# Designing a minibinder against a bacterial DUF302 domain-containing protein

The binder covers a surface of a bacterial DUF302 domain-containing protein made up mainly of a beta strand, a nearby helix and the end of the chain. The starting design, a 63-residue minibinder, pairs its second strand with that target strand through backbone hydrogen bonds.

Target sequence: MLLIIVRTDHTTDKLVSVIESKGMKVFARVDHQKNAQSADLSLRPTQVVMFGNPKAGTPLMNCEQTVAIDLPQKILISEDADKKVWLSYNNPDYLKTRHNIKGCDTEIANISKALNAISTAATAK

Starting binder: LSREEIERHIREAIRRARREARERGLLGHFINVLVFIPDRYGIIHILPLYARFSEDGAEVEEQ

Every structure and outcome here is a computed prediction, with no affinity measurement behind it. Each round makes one or more replacements in the parent sequence, the best design up to that point.

1. Binder Tyr41 sits in a loop and only grazes target Tyr94. What does changing Tyr41 to Pro do? The variant ranks far lower and is dropped. Proline grazes Tyr94 too, but binder Glu62 loses its packing and salt bridge with target Lys84, while binder Gln63 gives up a hydrogen bond to the backbone of target Thr123 and settles against Lys84. Proline restricts the backbone, so it may distort the loop leading into the pairing strand.

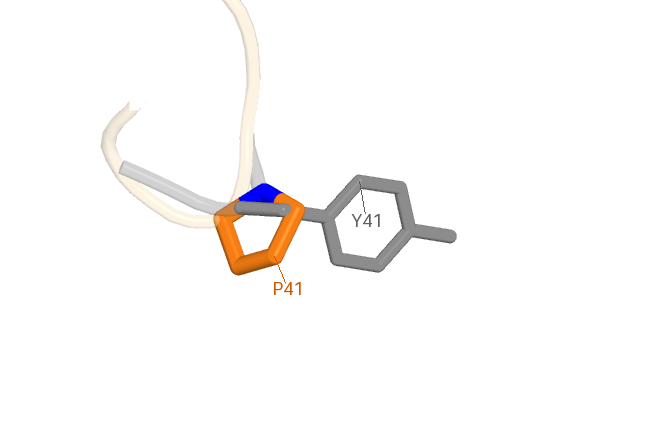
Tyr41 to Pro, with the old side chain gray and the new one orange; target residues, blue in these close-ups, are too distant to appear here. Each close-up shows one of several predicted models, with close polar atoms joined by dashes; the text goes by what most predictions agree on, which may be fewer bonds.

2. On the binder's second strand, Tyr50 rests against target Lys125. Does changing Tyr50 to Phe matter? The rank is about the same, and the parent sequence stays. Phenylalanine rests against Lys125 as well, which suggests that the ring makes this contact and the hydroxyl adds little.

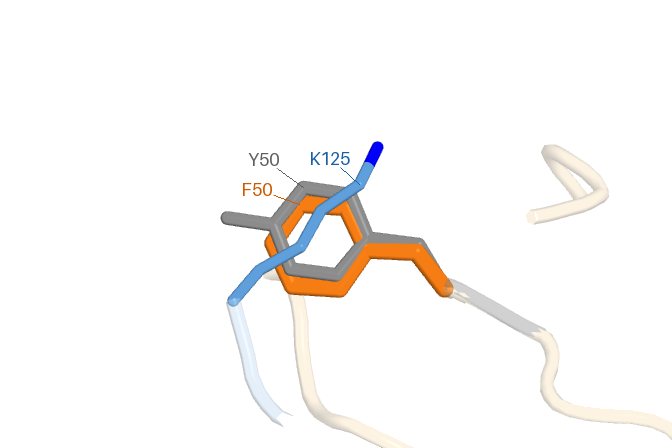
Tyr50 to Phe, beside target Lys125.

3. Farther along that strand, binder Phe53 has no lasting contact with the target. How does Phe53 to Leu fare? The modelled interaction gets stronger, and Leu53 enters the parent sequence. Leucine has no lasting contact either, so the interface does not explain the gain. The smaller side chain may sit better within the binder's own fold.

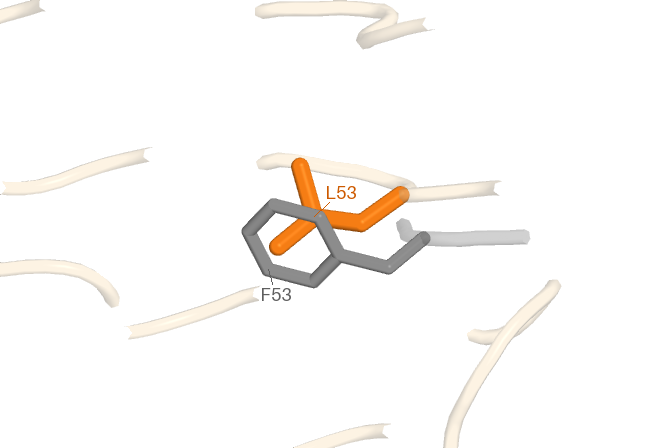
Phe53 to Leu, with no target residue near enough to show.

4. Binder Ile44, on the second strand, pairs its backbone with target Tyr89 and lies against both Tyr89 and Asn91, while binder Tyr50 lies against target Lys125. What follows from Ile44 to Met with Tyr50 to Glu? The pair ranks lower and is set aside. Met44 keeps the Tyr89 contacts but leaves Asn91, and Glu50 forms a salt bridge with Lys125. Hydrogen bonds from binder Asn32 to the Lys125 backbone and from binder His45 to target Ser88 disappear. The new charge pair apparently cannot make up for a poorer fit, though either replacement could be responsible.

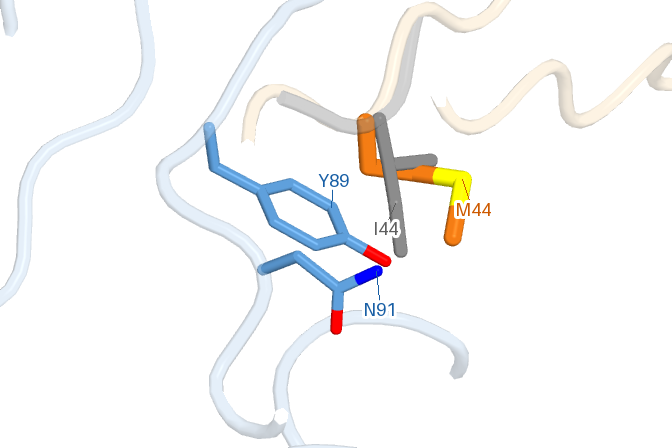
Ile44 to Met, with target Tyr89 and Asn91.

5. Binder Asp56 occupies a loop and does not engage the target. What is the effect of Asp56 to Glu? The modelled interaction is essentially unchanged, so Asp56 remains. Glutamate finds no target partner either, and probably just presents the same charge on a longer side chain.

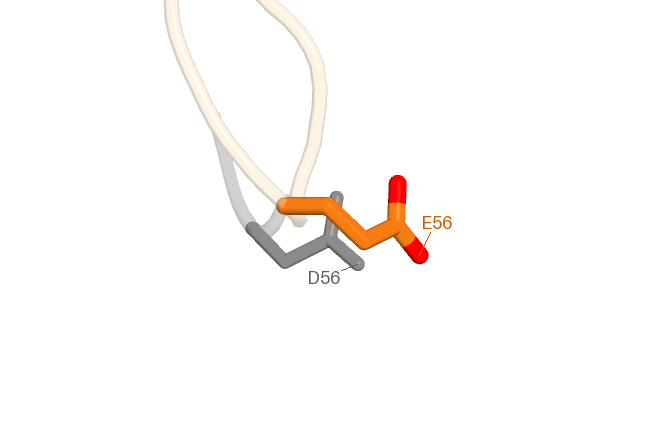
Asp56 to Glu, with no target residue in range.

6. Binder Phe36, on the first strand, leans on target Asn116, and Glu62, in the binder's tail, leans on target Lys84. Where does Phe36 to Val with Glu62 to Asn rank? It ranks higher, and both replacements join the parent sequence. Val36 only brushes Asn116, and Asn62 only brushes target Arg7, so added contact does not account for the result. Valine's preference for beta strands may steady the binder, but neither replacement is tested alone.

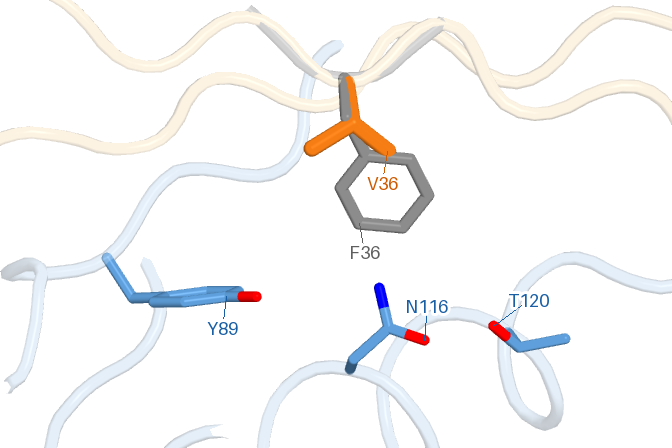
Phe36 to Val, with target Tyr89, Asn116 and Thr120.

7. Binder Phe30 lies in a loop, without a regular partner on the target. Does Phe30 to Trp shift the ranking? It hardly moves, and Phe30 is retained. The larger ring also lacks a target partner, so its extra surface presumably adds nothing to the interface.

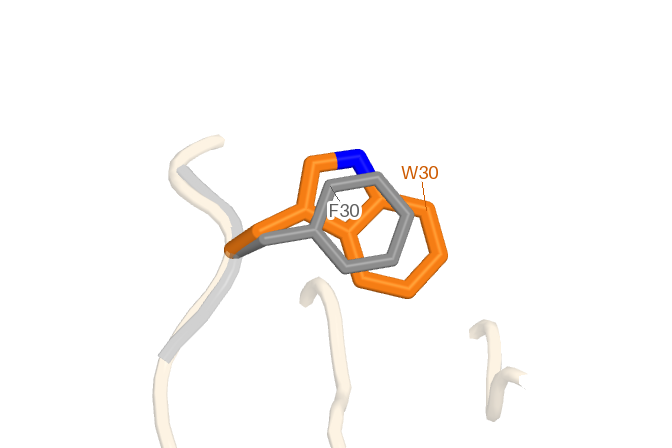
Phe30 to Trp, with no target residue close by.

8. On the binder's first strand, Leu34 sits against target Thr120, and on its second, Gly42 forms a backbone hydrogen bond with target Asn91. What comes of Leu34 to Arg with Gly42 to Tyr? The design ranks far lower and is discarded. It cannot be placed reliably on the target, so its contacts are unknown. Arginine may bring charge into a packed site, and tyrosine may crowd the strand pairing where glycine needs little room; either could suffice.

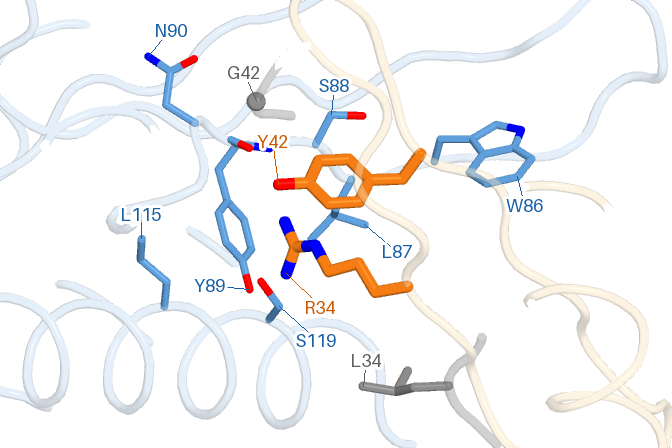
Gly42 to Tyr and Leu34 to Arg, overlaid on the parent sequence's pose, with target Trp86 through Asn90, Leu115 and Ser119.

9. Glu12, in the binder's first helix, makes no persistent target contact. What happens when Glu12 to Arg reverses its charge? The variant ranks about level with the parent sequence and is not adopted. Arg12 makes no persistent contact either, and is probably too far from the target for its charge to count.

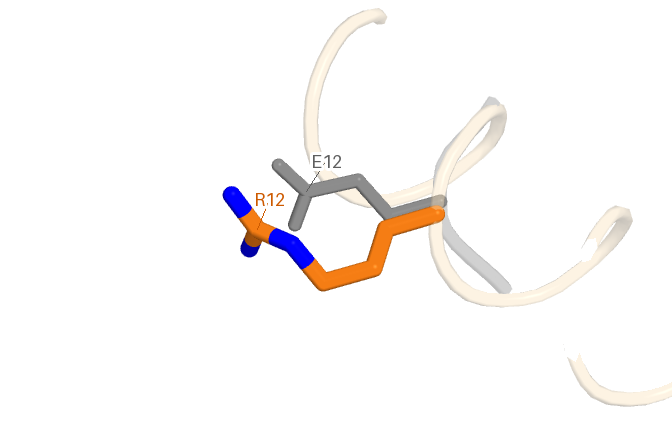
Glu12 to Arg, with the target too distant to draw.

10. Binder Glu20, in the same helix, also stands clear of the target. How does the design respond to Glu20 to Arg? There is no appreciable change in the modelled interaction, and Glu20 stays. Arginine gains no target contact, and since both residues suit a helix, the fold likely accepts either.

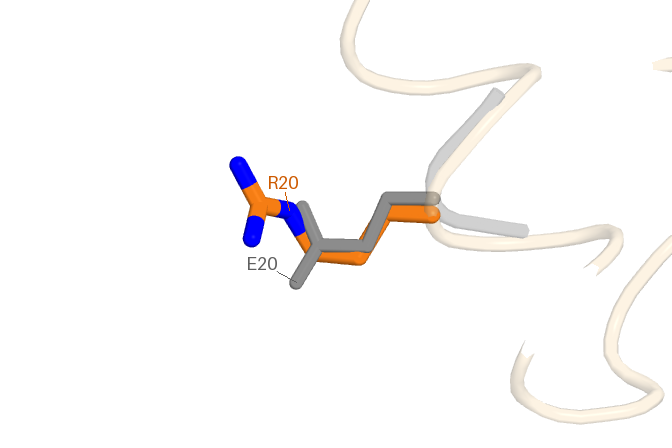
Glu20 to Arg, with no target residue nearby.

11. Like Glu20, Val60 on the binder's third strand has no settled target contact. What if Glu20 to Arg is combined with Val60 to Ile? The rank again holds roughly steady, and neither replacement is kept. Both new residues remain off the interface, and isoleucine, beta-branched like valine, probably serves the strand equally well.

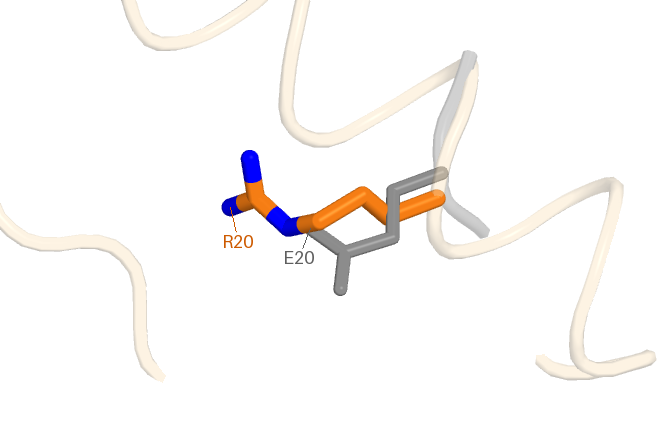
Glu20 to Arg in the double variant, with no target residue within range.

12. Binder Asn32, on the first strand, touches target Ala124 and hydrogen-bonds to the backbone of target Lys125, while binder Pro48, on the second, rests on target Thr123. How do Asn32 to His and Pro48 to Lys fare together? The modelled interaction gets much weaker, so the parent sequence stands. His32 merely skims Lys125, although Lys48 keeps the Thr123 packing and adds a hydrogen bond to its backbone. Lys125 also loses its packing with binder Tyr50 and a salt bridge with binder Glu61. A disturbed fit around the end of the target chain is the likely cause, with each replacement's share unknown.

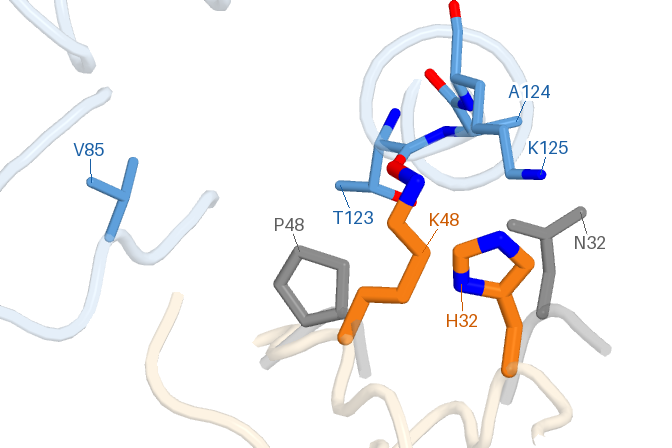
Pro48 to Lys and Asn32 to His, with target Val85, Thr123, Ala124 and Lys125.

13. Ile14 belongs to the binder's first helix and has no sustained target contact. Does Ile14 to Leu make a difference? The two designs rank about equally, and isoleucine is kept. Leucine also stays off the target, and its similar size and hydrophobicity probably let it fill the same role.

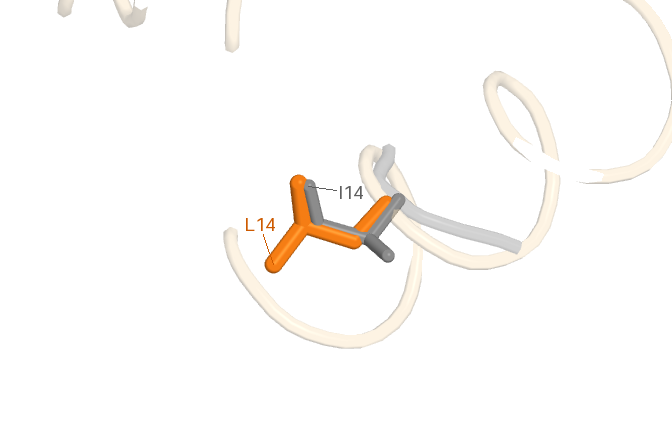
Ile14 to Leu, with no target residue close enough to include.

14. Binder Arg3, in the first helix, forms a salt bridge with target Asp82, and binder Tyr50 lies along target Lys125. What results from Arg3 to Glu with Tyr50 to Arg? The modelled interaction gets weaker, and both are rejected. Glu3 puts a negative charge near that of Asp82. Arg50 still lies along Lys125, but binder Asn32 loses its contacts with target Ala124 and Lys125, and binder Glu61 loses its salt bridge to Lys125. Repulsion between like charges is plausible at both sites, though this round cannot separate them.

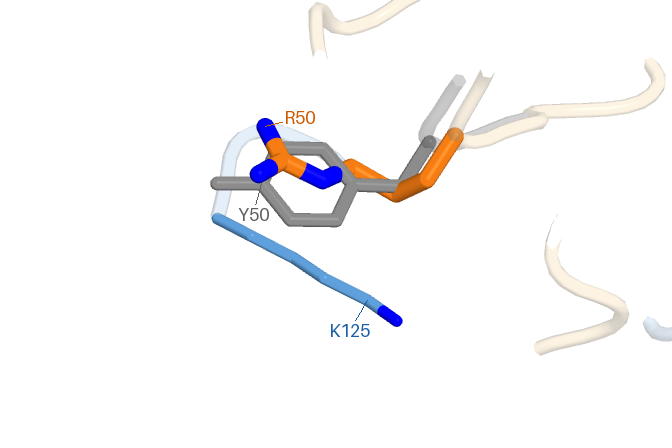
Tyr50 to Arg, next to target Lys125.

15. Binder Asn32 meets target Ala124 and hydrogen-bonds to the backbone of target Lys125. Where does Asn32 to Asp rank? It comes out about even with the parent sequence, which is retained. Aspartate preserves both interactions, suggesting that a short polar side chain fits here whether neutral or negative.

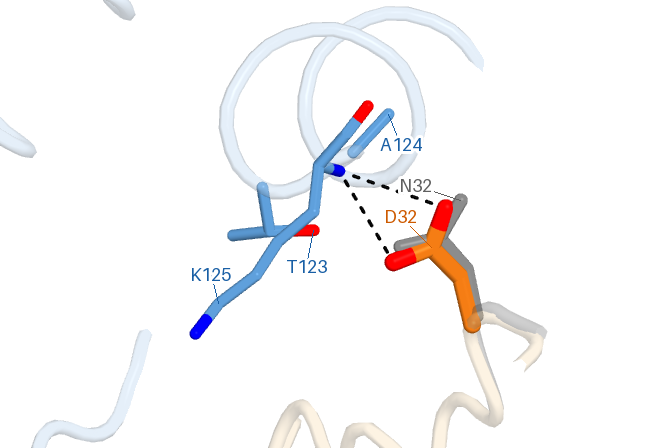
Asn32 to Asp, with target Thr123, Ala124 and Lys125.

16. Leu47, on the binder's second strand, nestles against target Lys84 and Trp86. What does Leu47 to Val bring? The variant ranks lower, so leucine stays. Val47 touches Trp86 but no longer Lys84, and binder Leu1 now also meets Trp86. Valine seems too short to span both target residues, however well it suits a strand.

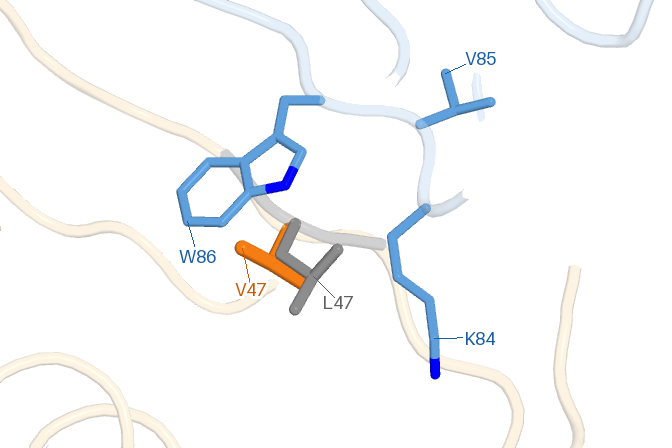
Leu47 to Val, with target Lys84, Val85 and Trp86.

17. Neither binder Asp56, in its loop, nor binder Ala58, on the third strand, keeps contact with the target. How does Asp56 to Glu with Ala58 to Val compare? The modelled interaction is much the same, and the pair is not carried forward. Neither new residue engages the target. The salt bridge between binder Arg3 and target Asp82 is lost, which hints that it is dispensable.

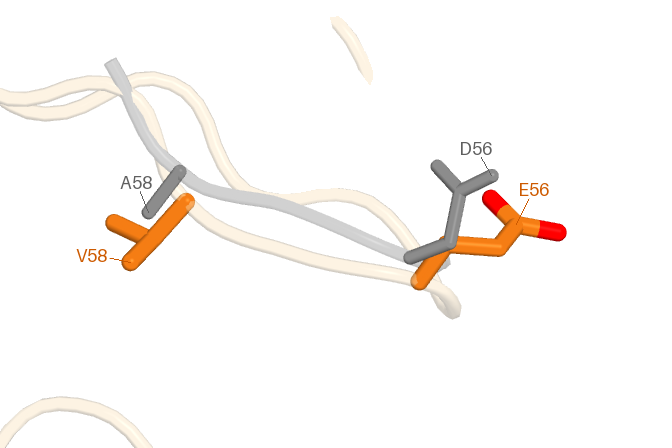
Asp56 to Glu and Ala58 to Val, with no target residue near enough to draw.

The best design overall comes from round 6 and carries Phe36 to Val, Phe53 to Leu and Glu62 to Asn. It ranks higher than the starting design, and its interface is predicted with confidence.

Final binder: LSREEIERHIREAIRRARREARERGLLGHFINVLVVIPDRYGIIHILPLYARLSEDGAEVENQ

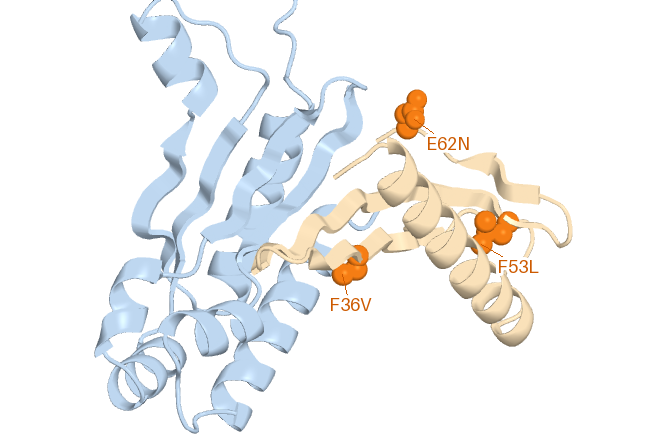
The final complex, with the target pale blue, the binder pale orange and the side chains that differ from the start as orange spheres.

For this target, the predictions favor a binder built around strand pairing, with the backbones of binder Gly42, Ile44 and Ile46 bonded to target Asn91, Tyr89 and Leu87. Binder Ile6, Ile37, His45 and Leu47 gather around target Trp86, and His45 also hydrogen-bonds to target Ser88. Position 47 gives the clearest side-chain preference here, a hydrophobic residue with leucine's reach. Keeping glycine at 42, isoleucine at 44 and leucine at 34 against target Thr120 is also favored, though that evidence comes from paired replacements.

At the end of the target chain, the predictions favor a short polar residue at binder position 32, either Asn or Asp, and an aromatic ring at 50, either Tyr or Phe. Binder Pro48 against target Thr123 and binder Glu61 paired with target Lys125 complete this patch. Every variant seen to lose the hydrogen bond from position 32 ranks lower, even when it gains a polar contact nearby.

The predictions disfavor proline at binder position 41 and valine at 47. With less certainty about the individual cause, they also disfavor bulk at 42, charge at 34 or 50, and an acidic residue facing target Asp82. Most replacements away from the interface leave the rank where it is. Leucine at 53 is the exception, and together with the Val36 and Asn62 pair it shows that the modelled interaction can get stronger without the new side chains packing more closely on the target.